How does a binder hold a surface where an exposed strand edge and small nonpolar patches lie among charged side chains? Covering those polar groups strips away their water, a cost that new contacts must repay. This is the problem a nanobody faces on our target, a bacterial STAS domain-containing protein. Every structure and every effect on binding here is computed, not measured.

Target sequence: MEINTINGENYVVFQIIGNFDQHGAMYLRNVLINEYLIGETVPAEMPHVIFDFTQIDSISSSGIGLLASLQRTFNKSNKLLSLAKIPHSLQQILKVANLIGVFTIYKNIEEAVADKRPEN

Starting nanobody: QVQLQESGGGLVQAGGSLRLSCTASGRTDLINTRGWFRQAPGKEREFVATVEDDDDDTDYADSVKGRFTISRDNAKNTVYLQMNSLKPEDTAVYYCAASNAIYATLIERFSYWGQGTQVTVSS

Numbering runs sequentially along each chain, not by an antibody scheme. All edits are to the binder, and the starting design is our first lead.

How does D55S+A101E alter the interaction? D55 in CDR2 forms a salt bridge with target K95, and A101 in CDR3 rests against target Y106.

Result: The predicted interaction is diminished. No reliable pose emerges, so a lost bridge and an awkwardly placed charge are both only possible causes.

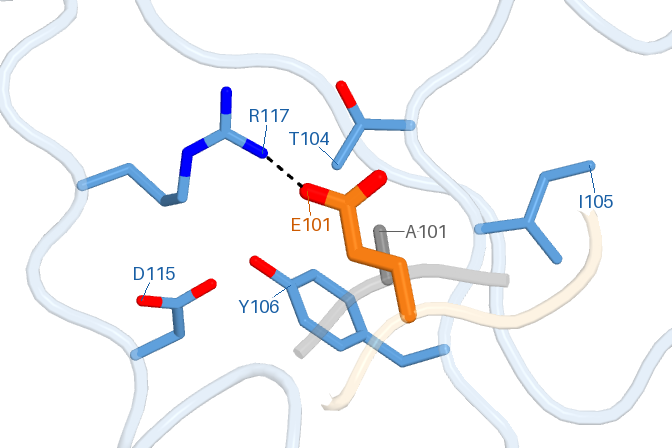
A101E beside target Y106 and D115, with the old side chain gray, the new one orange and target residues blue. Each close-up shows one of several predicted models, with close polar atoms joined by dashes; the description keeps to bonds found in a majority of the models.

Would A101V, enlarging that same alanine against target Y106, disrupt binding?

Result: Yes, predicted binding is disrupted. The binder cannot be placed with confidence, which suggests there is little room for a branched side chain here.

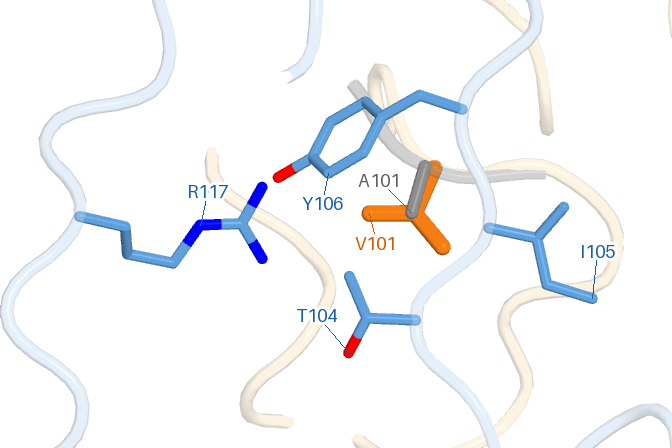
A101V beside target T104, I105 and Y106.

Does L106R+R109V in CDR3 weaken or strengthen the grip? L106 grazes target G101, while R109 hydrogen-bonds to target T104 and the backbone of G101, V102 and F103.

Result: It strengthens the modelled grip, and this becomes the current lead. R106 now hydrogen-bonds to target T104 and the G101 and V102 backbone, while V109 lies against T104. Arginine suits backbone carbonyls and may reach them more comfortably from 106, though neither edit is tested alone.

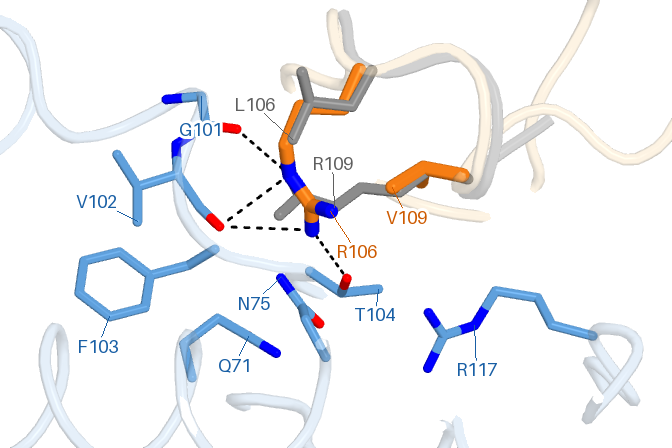
L106R+R109V beside target G101, V102, F103 and T104.

What does L30R+T105I do to recognition? L30 in CDR1 has no lasting contact, and T105 in CDR3 just brushes target G101.

Result: Predicted recognition looks essentially the same, so neither edit is kept. R30 skims target A114 and I105 settles against G101, apparently adding little.

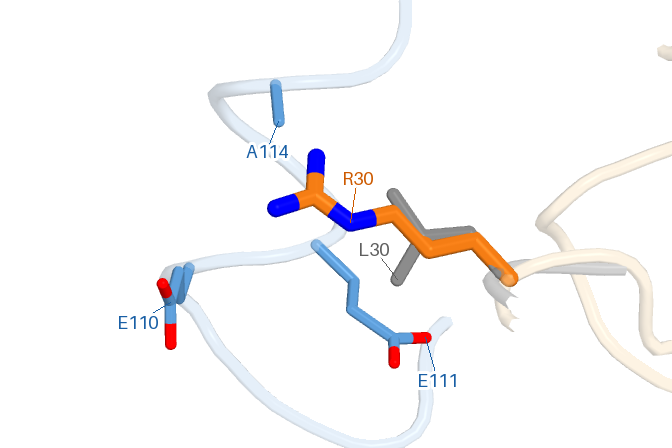
L30R near target E110, E111 and A114.

Does binding rise after N100L? This CDR3 asparagine leans on target D115.

Result: Yes, predicted binding rises, and N100L joins the current lead. Leucine retains the contact with target D115 and also reaches Y106. Nonpolar packing against that aromatic ring probably supplies the gain.

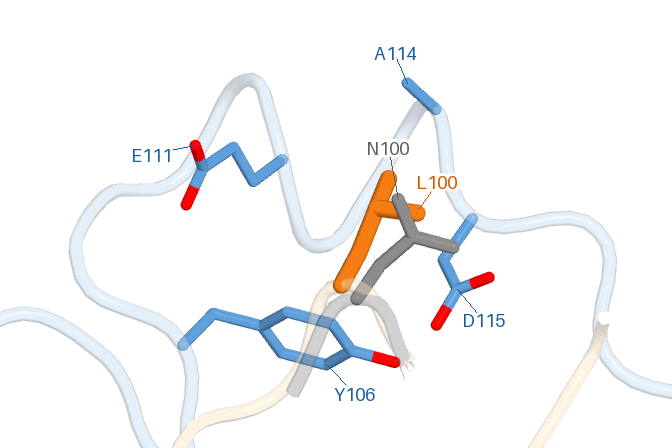
N100L beside target Y106 and D115.

How does D55N+L100E alter the interaction? In the current lead, D55 only grazes target K95, while L100 sits against target Y106 and D115.

Result: The predicted interaction is greatly diminished, leaving no dependable pose. Glutamate may sacrifice the nonpolar packing and repel target D115, although D55N could share the blame.

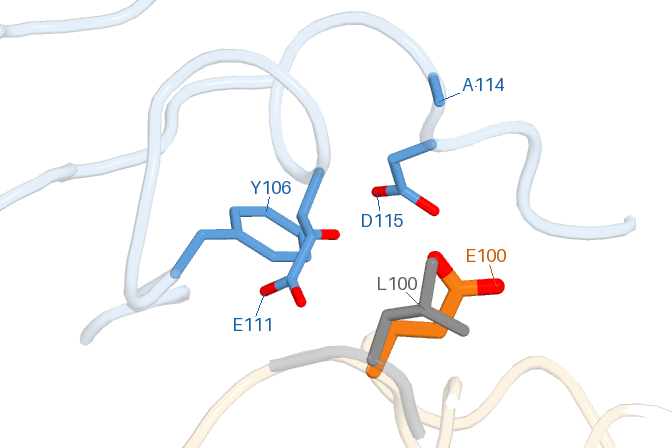
L100E beside target Y106, E111 and D115.

Would D55E+V109Y disrupt binding? D55 lightly touches target K95, and V109 rests on target T104.

Result: Yes, predicted binding is severely disrupted. There is no trustworthy pose to inspect. A tyrosine ring may crowd the site, but we cannot separate that from the longer acid at 55.

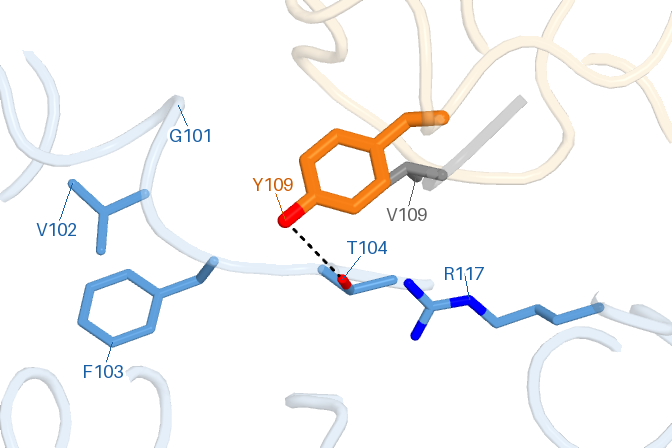
V109Y beside target F103, T104 and R117.

Does I102V weaken or strengthen the grip? I102 in CDR3 makes a backbone-to-backbone hydrogen bond with target strand residue I105 and nestles against I105 and K107.

Result: It weakens the modelled grip. Valine preserves these contacts, and binder Y103 even gains a hydrogen bond to target Q91. The contacts do not explain the loss; perhaps the shorter side chain fills the space less well.

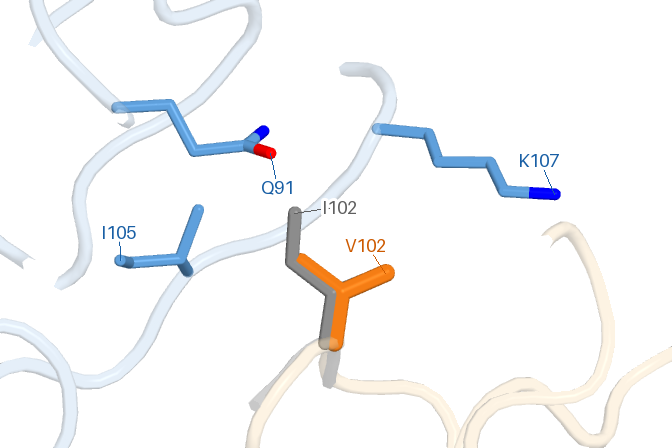
I102V beside target Q91, I105 and K107.

What does Y103I do to recognition? This CDR3 tyrosine hydrogen-bonds to target K95 and lies against K95 and I100.

Result: Predicted recognition suffers badly, and the binder's placement becomes uncertain. Isoleucine offers neither a broad ring nor a hydroxyl, so it likely loses both packing and a polar contact.

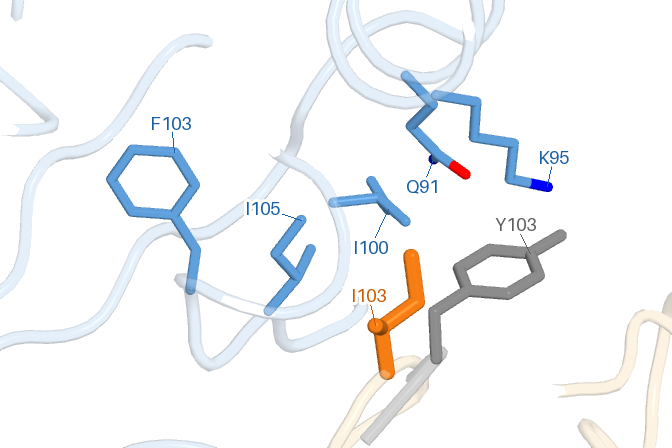
Y103I beside target Q91, K95 and I100.

Does binding rise after D57S? This CDR2 aspartate forms a salt bridge with target K95.

Result: No, predicted binding stays about flat, and D57 is retained. Serine finds no stable partner, so the bridge seems dispensable, perhaps because water competes well for these charges.

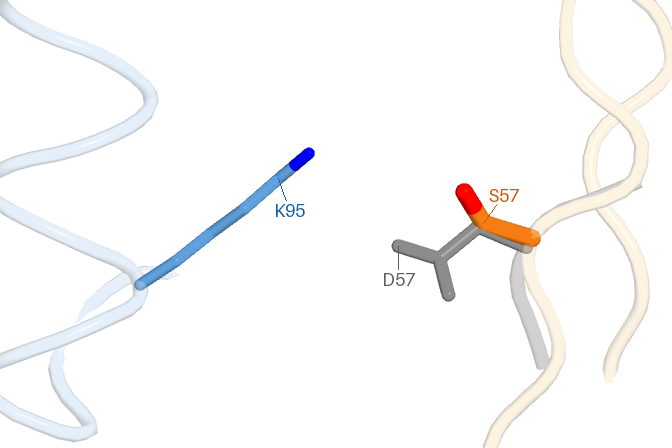
D57S near target K95.

How does D55Q+I102Q alter the interaction? D55 brushes target K95, while I102 pairs with the backbone of target I105 and touches K107.

Result: The predicted interaction is diminished. Both glutamines keep the old contacts, leaving the cause unclear. A polar amide may suit target I105 less well than isoleucine does, but the edits come together.

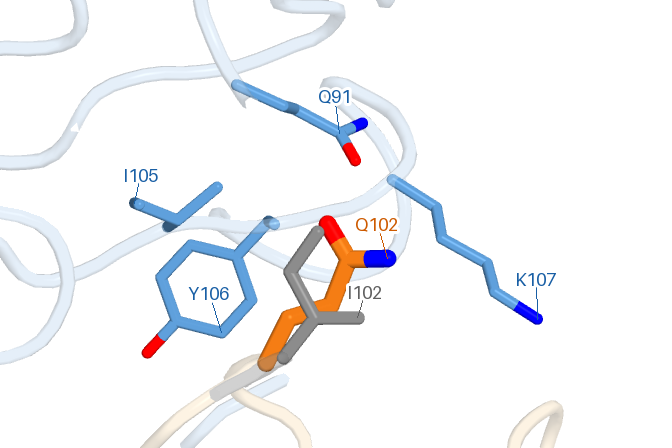
I102Q beside target I105, Y106 and K107.

Would L100E+S111V disrupt binding? L100 contacts target Y106 and D115, and S111 in CDR3 hydrogen-bonds to that same aspartate.

Result: Yes, predicted binding is disrupted. E100 forms a salt bridge with target K116, and V111 meets target K116 and R117. That arginine also touches binder V109 and approaches binder R106. The lost packing, lost hydrogen bond and neighbouring positive charges plausibly outweigh the new bridge.

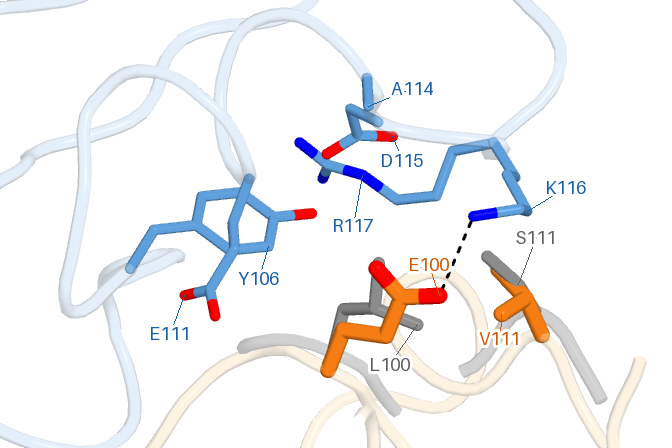
L100E+S111V beside target Y106, D115, K116 and R117.

Does D57R+R106D weaken or strengthen the grip? D57 pairs with target K95, and R106 hydrogen-bonds to target G101, V102 and T104.

Result: It weakens the modelled grip. R57 merely skims target K95, N98 and I100, while D106 holds no consistent contact. Either reversal could hurt, since arginine repels lysine and aspartate cannot donate hydrogen bonds to carbonyls.

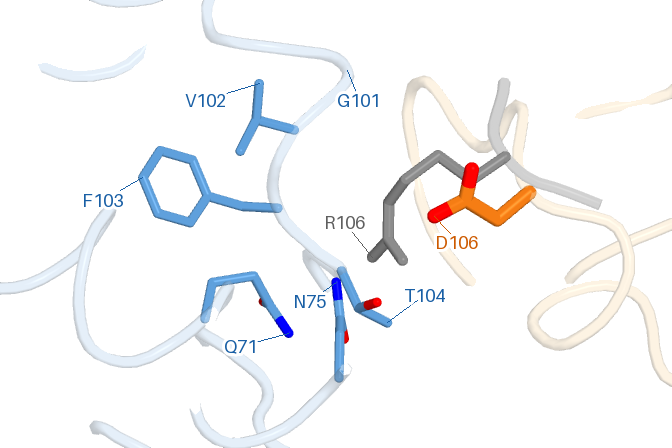
R106D beside target G101, V102 and T104.

What does T105K+R106M do to recognition? T105 grazes target G101, and R106 still hydrogen-bonds to target G101, V102 and T104.

Result: Predicted recognition improves, and both edits enter the current lead. K105 lies against target G101, while M106 only brushes target N75, G101 and V102. These contacts hardly explain the gain. Arginine's hydrogen bonds may scarcely repay its loss of water, but neither edit can claim sole credit.

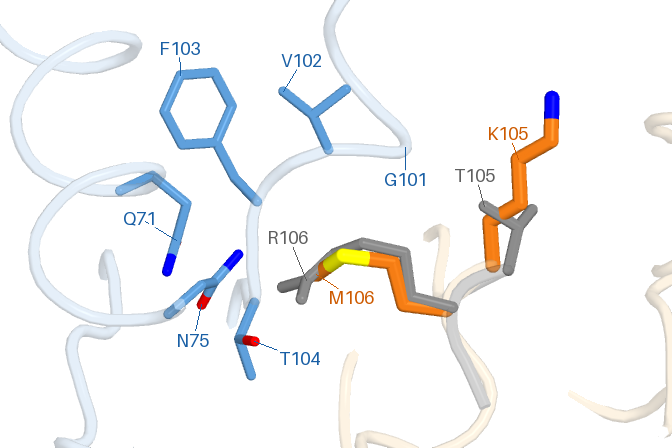
T105K+R106M beside target N75, G101 and V102.

Does binding rise after K105Y+M106F? K105 rests on target G101, and M106 skims target N75, G101 and V102.

Result: No, predicted binding falls. Y105 still meets target G101, and F106 sits against target V102, so the contacts offer no clear cause. Two rigid rings may fit less easily than two flexible chains.

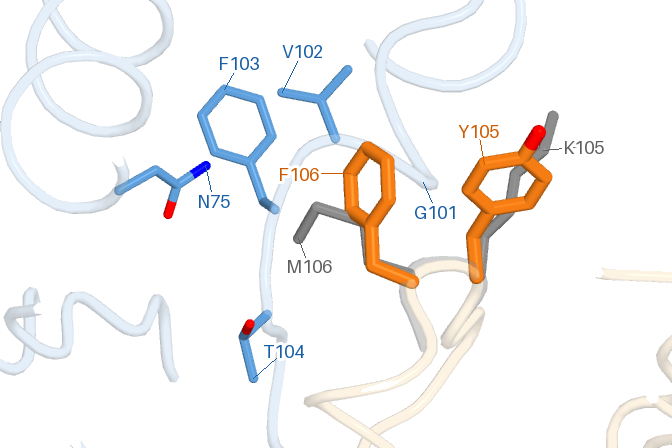
K105Y+M106F beside target N75, G101 and V102.

The best design overall carries N100L+T105K+L106M+R109V. It has a confidently modelled interface and is predicted to bind far better than the start.

Final nanobody: QVQLQESGGGLVQAGGSLRLSCTASGRTDLINTRGWFRQAPGKEREFVATVEDDDDDTDYADSVKGRFTISRDNAKNTVYLQMNSLKPEDTAVYYCAASLAIYAKMIEVFSYWGQGTQVTVSS

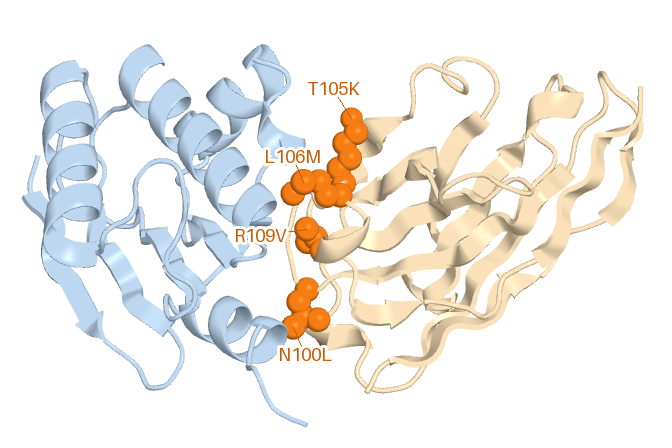
The final complex, with the target pale blue, the binder pale orange and side chains that differ from the start as orange spheres.

So what does this target want? The predictions favor an interface carried by CDR3: leucine at 100 and a small alanine at 101 near target Y106, isoleucine at 102 along the target strand, and tyrosine at 103 against target K95 and I100. With support only from paired edits, they also favor flexible lysine and methionine at 105 and 106, compact valine at 109, and serine at 111 facing target D115.

Outside CDR3, binder N32 and D54 engage target K107 but remain untested. D55 and D57 face target K95, though D57 appears replaceable and D55 is never changed alone. The predictions argue against enlarging 101, shortening 102 or replacing the tyrosine at 103 and, less certainly, against acids at 100 or 106 and aromatic rings at 105, 106 or 109.